# Designing a minibinder against a cyanovirin-N domain-containing protein

The target was a cyanovirin-N domain-containing protein from unclassified Betaproteobacteria.

Target sequence: MSNSLKISILSAIMLQIPCGHATDTNCKLTVNGGIGMNGACTFNAETGEFSDGLLKTACRSGMAECHPDDLEVIRGGVFGHIVAKDGTWEFCWNNGGYTEINECFEGLRREYSCWLKPHKVVFCVDQ

Starting binder sequence: MSKEEVQKFIESTAEKLSTGEISSSEEAMSALKELEYYQKFADLEQRKQILELMLKALEILKAN

Folding the sequences together gives this model.
Amino acid sequence: MSNSLKISILSAIMLQIPCGHATDTNCKLTVNGGIGMNGACTFNAETGEFSDGLLKTACRSGMAECHPDDLEVIRGGVFGHIVAKDGTWEFCWNNGGYTEINECFEGLRREYSCWLKPHKVVFCVDQ
Amino acid sequence: MSKEEVQKFIESTAEKLSTGEISSSEEAMSALKELEYYQKFADLEQRKQILELMLKALEILKAN
Repeated sequence: MSNSLKISILSAIMLQIPCGHATDTNCKLTVNGGIGMNGACTFNAETGEFSDGLLKTACRSGMAECHPDDLEVIRGGVFGHIVAKDGTWEFCWNNGGYTEINECFEGLRREYSCWLKPHKVVFCVDQ
Repeated sequence: MSKEEVQKFIESTAEKLSTGEISSSEEAMSALKELEYYQKFADLEQRKQILELMLKALEILKAN
């Protein structure tokens, strides 16, 4: 669904640029020396959002016992974002097994198709 | 596992869901587990198809 917060016929023709679409590519991610991603992924160059696209069924309520009505399909793999912040880059991710983003690193530098913070994060996206 | 093998699995599962061969809670849960397994070998277009099938299997599970 396009973002249409301020649509007029004239403006809509020229300026309906939604957030960019994620593209299918390959990602490599290492965090604290451990492999987080190595293979097919989606990456949205405009928002910085990434995902390995893996899914799982999980309980919406977070409860140990889950009624079928509370089951949903959610992202079950690795996801997060890389965004510009204060002249450097901020990397945030779900720490591999969590249902939400819960760890961030600041101060990454970009080198070509990769973002790095030595000994902390290396994130690369194939062009 | 090849993309062709994954595609055959996707198509077979879609057919079973549409014809009612997968209709019980147990069958729906089994399909969900298989979909989670096969997605690891799928490309991103195939993963979109797998998502659609997972949602259909969840509907069956909730209907029971």

All structures and binding outcomes here were computed predictions, not measurements.

## The binder's second and third helices

The variant carrying S30→A, K40→N and L44→M was predicted to bind more tightly than the starting design. The start had no reliable placement on the target, so there were no earlier contacts to compare. In the variant, M44 on helix 3 rested against target D24 and A40. On helix 2, N40 only grazed target L54, and A30 made no lasting contact. The flexible methionine was the likeliest contributor, though it was not tested alone. All three replacements were kept in the template, the best design so far and the basis for the next variant.

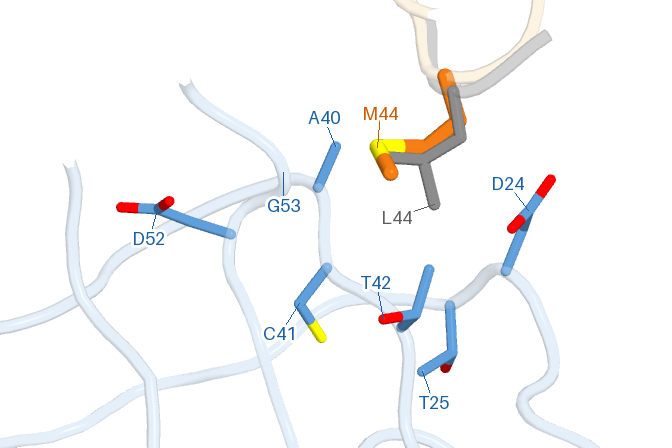
L44→M near target D24, A40, T42 and D52, with the old side chain in gray, the new one in orange and target residues in blue. Dashes in these pictures mark polar contacts in a single prediction; some don't hold up in repeat predictions, and the text doesn't count them.

With E36→V, Q39→L and L61→Y, computed affinity fell far below the template's. On helix 2, E36 had lain against target K56 and hydrogen-bonded to target T57, including its backbone. Binder Q39 had contacted target L54 and L55 and bonded to the latter's backbone, while L61 on helix 3 had met target L71. The variant could not be placed with confidence. Valine and leucine side chains cannot form hydrogen bonds, which may explain the loss, although the bulky tyrosine could also have contributed.

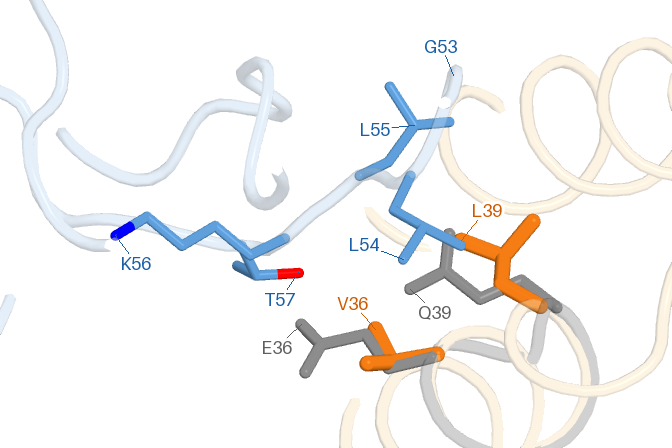
E36→V and Q39→L, laid onto the template's pose, beside target L54, L55, K56 and T57.

Relative to the template, L32→V, M54→Q and K62→R seemed to disfavor complex formation in the prediction. On helix 3, M54 had nestled against target L55 and V73. The other contacts had been faint: binder L32 with target T57, and binder K62 with target P68 and D69. No dependable arrangement emerged afterwards. Setting a polar glutamine against hydrophobic side chains was one plausible cause.

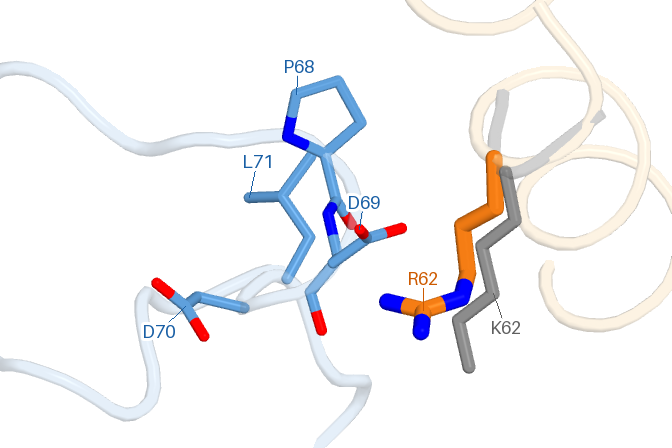
K62→R, laid onto the template's pose, near target P68, D69, D70 and L71.

The combination M29→F, Y37→R and L55→E came out worse than the template in modelled binding. Binder M29 had brushed target L71, binder Y37 had lacked a steady partner, and binder L55 had leaned on target V73. The variant's position on the target was uncertain. A charge beside that valine may have been costly, but its effect could not be separated from the helix 2 replacements.

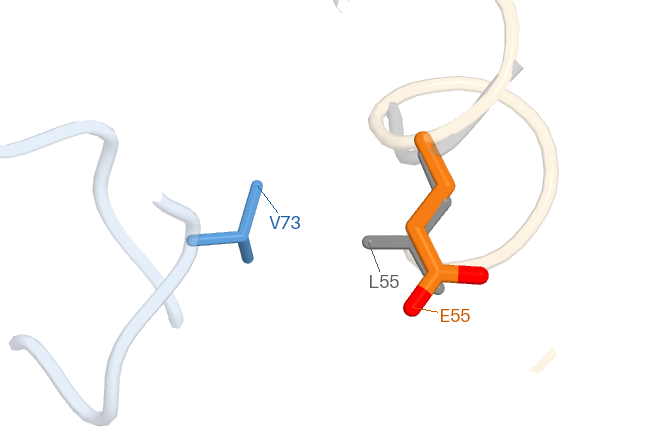
Binder replacement L55→E beside target V73.

## Around the turn into helix 3

The single replacement K48→R made the binder a far better predicted partner for the target. Near the start of helix 3, lysine had scarcely reached target D24, whereas arginine formed a salt bridge with it. Arginine's longer side chain ends in a flat, charged group well suited to pairing with a carboxylate. Its neighbors gained as well: binder M44 now also contacted target T42 and D52, and binder R47 hydrogen-bonded to the backbone of target A40. The bridge probably helped seat this end of the helix, and R48 joined the template.

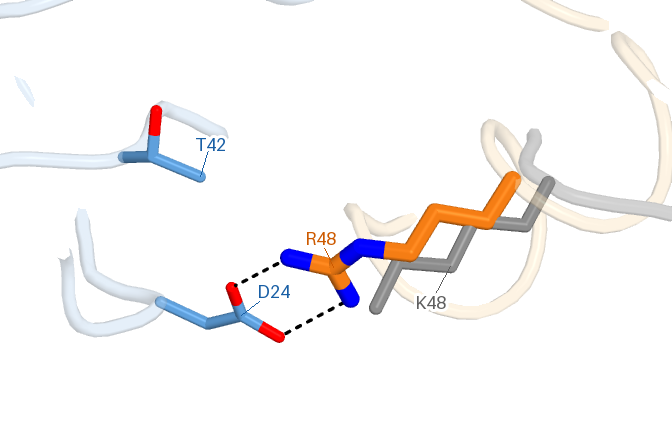
K48→R with target D24 and T42.

The next change was R48→H, L55→F and L58→N, and the binder's modelled hold became far looser. Histidine, shorter and usually neutral, made a hydrogen bond to target D24 in place of the salt bridge. Binder F55 lost touch with target V73, and position 58 traded target L71 and E72 for V73. The whole binder shifted, bringing its S25 and M29 onto target P68 and taking its M54 off target V73. Both the lost charge pair and the disturbed packing may have mattered.

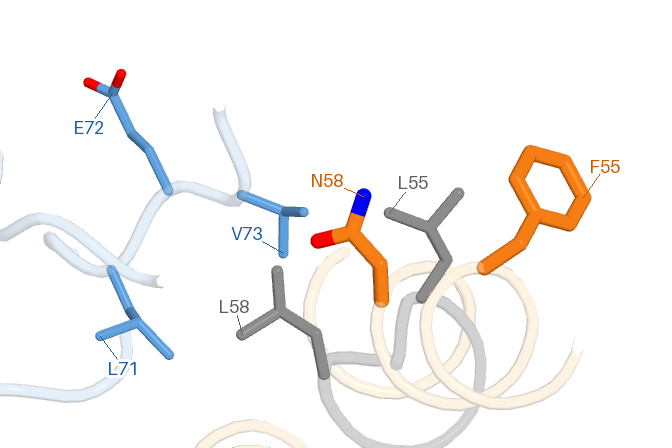
Binder replacements L58→N and L55→F near target L71, E72 and V73.

The variant with A42→S, R48→H and M54→E was predicted to bind far less tightly than the template. In the binder's loop, A42 had only skimmed target A40, but R48 had supplied the bridge to target D24, and M54 had covered target L55 and V73. No convincing binding geometry remained. Weakening the charge pair while putting an acid on a hydrophobic patch was a likely explanation.

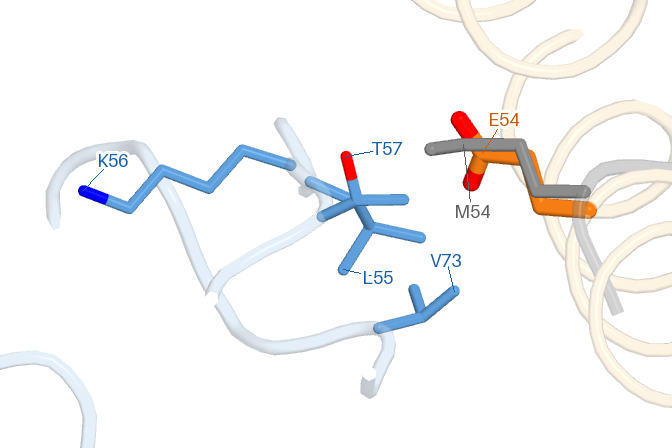
M54→E facing target L55, K56, T57 and V73.

With Q39→Y alone, affinity declined steeply in silico. Glutamine on helix 2 had fitted against target L54 and L55 while hydrogen-bonding to the backbone of target L55. With tyrosine, the complex could no longer be modelled reliably. An aromatic ring might look suitable beside leucines, but it presumably could not reproduce the fit and bonding geometry of the slimmer amide.

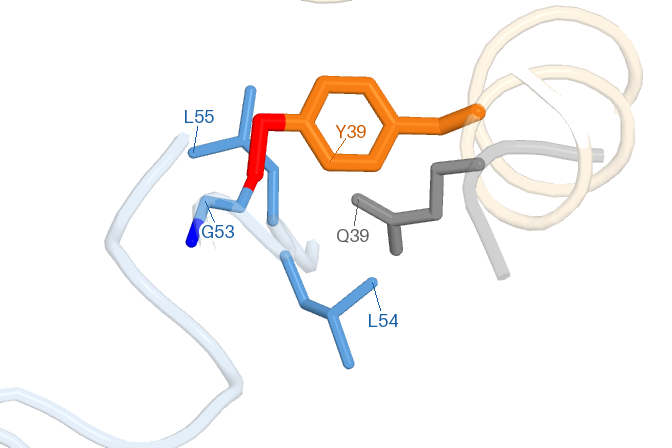
Q39→Y beside target G53, L54 and L55.

## The surface around target T57, L71 and V73

Compared with the template, L58→G and L61→E were predicted to disfavor the complex. Binder L58 had rested on target L71 and E72, and glycine kept no stable contact. Binder E61 still met target L71 and also reached P68. Elsewhere, binder L55 left target V73, and binder K62 lost its hydrogen bond to the backbone of target L71. Removing hydrophobic bulk probably loosened this end of helix 3.

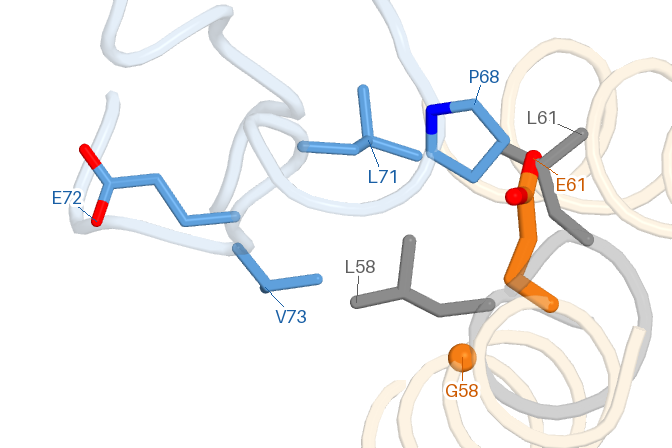
L61→E and L58→G near target P68, L71, E72 and V73.

For L32→P with L58→I, the computed comparison with the template was unfavorable. Both positions kept their partners: target T57 for P32, and target L71 and E72 for I58. Binder M54 gained contact with target K56, while binder K62 again lost its bond to the backbone of target L71. These contacts explained little, although proline within a helix and a beta-branched isoleucine could each have altered the local geometry.

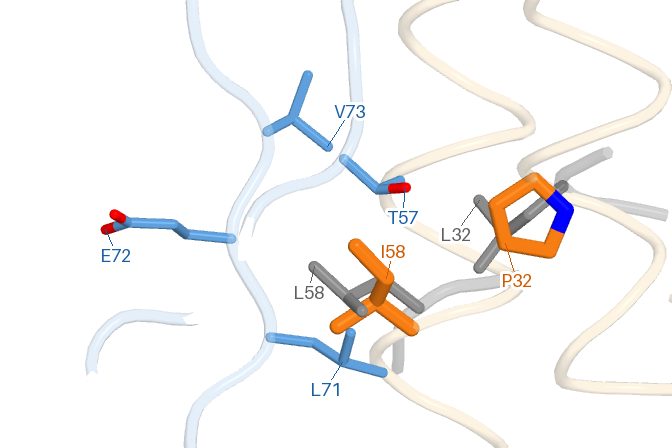
L58→I and L32→P with target T57, L71, E72 and V73.

Together, L51→G and L61→V made the design bind better in the model. Both shortened side chains on helix 3. Position 51 went from solid contact with target L55 to a light touch, while V61 stayed against target L71. The gains lay elsewhere: binder M54 reached target K56, binder L58 reached target V73, and binder K62 hydrogen-bonded to the backbone of target P68. Smaller residues may have let the helix settle closer, though neither could be credited alone. Both entered the template.

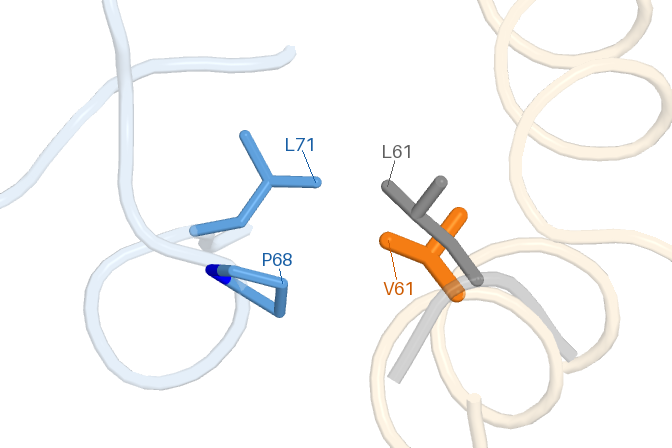
L61→V beside target P68 and L71.

The replacements L32→K and L55→M left the binder with a looser predicted hold. Binder L32 had lightly touched target T57, L71 and V73, whereas lysine settled on T57 alone. Binder M55 met target V73 only faintly. Binder L58 also lost target V73, and binder K62 lost its bonds to the backbone of target P68 and D69, suggesting that the end of helix 3 sat less well.

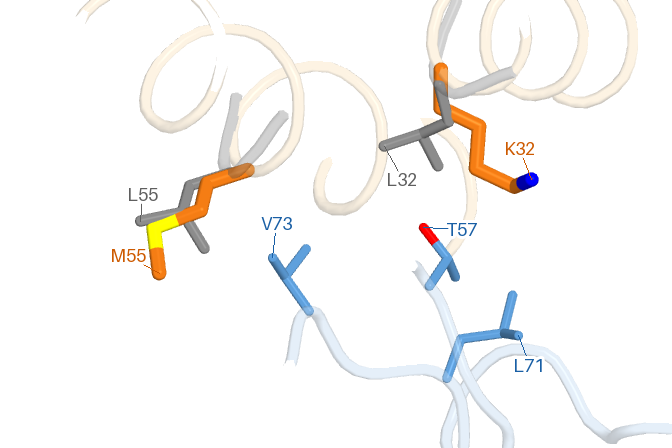
Binder replacements L32→K and L55→M near target T57, L71 and V73.

The L32→Y variant was expected to bind less tightly than the template. Like lysine, tyrosine lay against target T57 alone, and the same contacts of binder L58 and K62 disappeared, although K62 gained packing against target L71. This single replacement suggested that leucine's light touch on helix 2 suited the seating of helix 3 better than a longer, more polar side chain did.

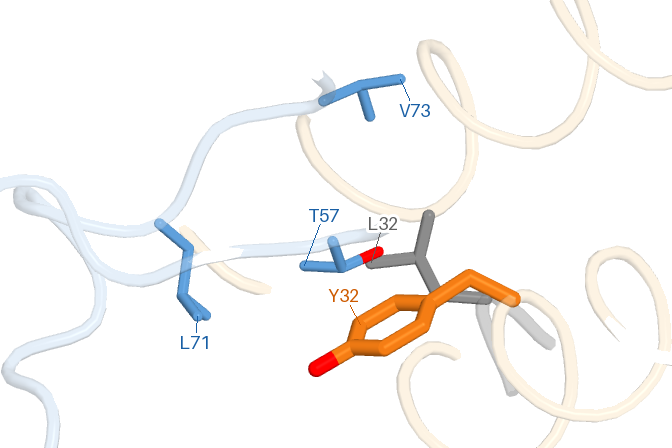
L32→Y with target T57, L71 and V73.

## Target A40, D52 and L54, and a return to V73

With D43→E, R47→Y and V61→I, computed affinity dropped far below the template's. Binder R47 had hydrogen-bonded to the backbone of target A40 and D52 while lying along target L54. The binder's loop residue D43 had grazed target A40, and its V61 had contacted target L71. The variant had no trustworthy placement. Losing arginine was the least conservative change and a reasonable suspect.

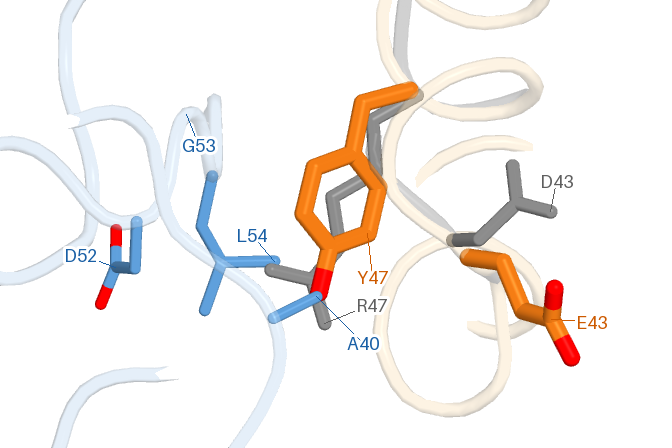
R47→Y and D43→E, laid onto the template's pose, near target A40, D52 and L54.

Relative to the template, E11→D and L55→M seemed to leave predicted complex formation about the same. Position 11 on helix 1 had no steady partner with either acid, and binder M55 rested on target V73 as leucine had. Methionine thus appeared tolerable, which pointed to L32→K as the likelier problem in the earlier pair. The template stayed unchanged.

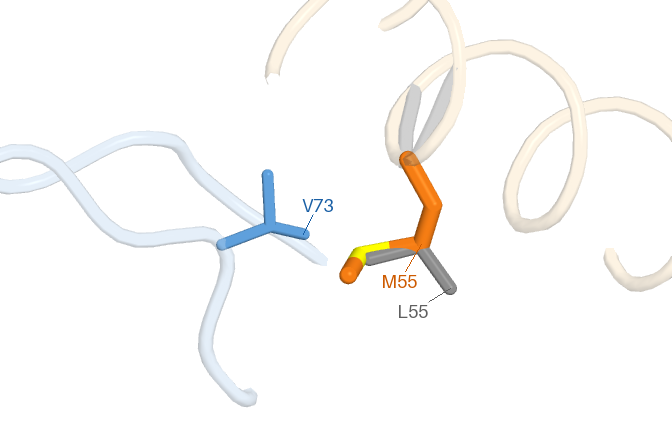
Binder replacement L55→M beside target V73.

Set against the template, R47→H came out far worse in predicted binding. Histidine kept the contact with target L54 but lost the hydrogen bonds to the backbone of target A40 and D52. Packing alone was apparently insufficient, and the site probably needed arginine's reach and its ability to donate hydrogen bonds to backbone carbonyls.

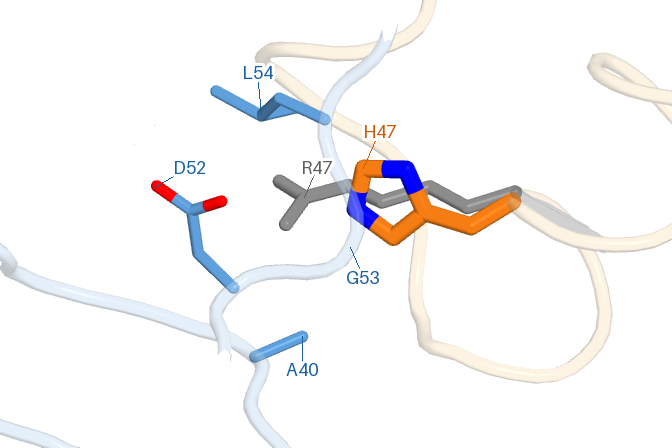
R47→H near target A40, D52, G53 and L54.

## The interface as a whole

The best design carried S30→A, K40→N, L44→M, K48→R, L51→G and L61→V. It had a confidently modelled interface and was predicted to bind far better than the start.

Final binder sequence: MSKEEVQKFIESTAEKLSTGEISSSEEAMAALKELEYYQNFADMEQRRQIGELMLKALEIVKAN

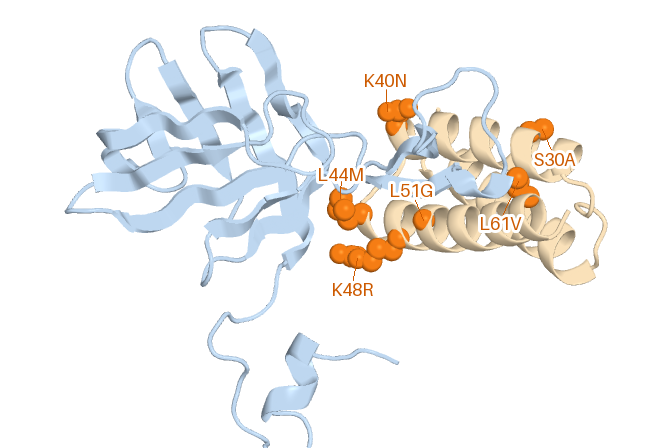
The final complex, with the target in pale blue, the binder in pale orange and side chains that differ from the start as orange spheres.

The predictions most clearly favored arginine at binder position 48 to pair with target D24, arginine at 47 to bond to the backbone of target A40 and D52, and glutamine at 39 to fit along target L54 and L55. Binder M44, spread over the target's surface around A40, and binder E36, bonded to target T57, also appeared useful, though they were changed only in combinations.

Around target L55, L71 and V73, the predictions favored moderately sized hydrophobic residues: binder M29, L32, M54, L58 and V61, with leucine or methionine at 55 and with G51 accompanying V61. Binder K62 finished the interface by bonding to the backbone of target P68, D69 and L71. Like charges remained close between binder K62 and target R60, and between binder E45 and target D24, at an untested cost.

The replacements to avoid, on these predictions, were histidine at binder position 47 and tyrosine at 39 or 32. Combined replacements also argued, less directly, against histidine at 48, lysine or proline at 32, and polar or charged residues at 54, 55 and 58.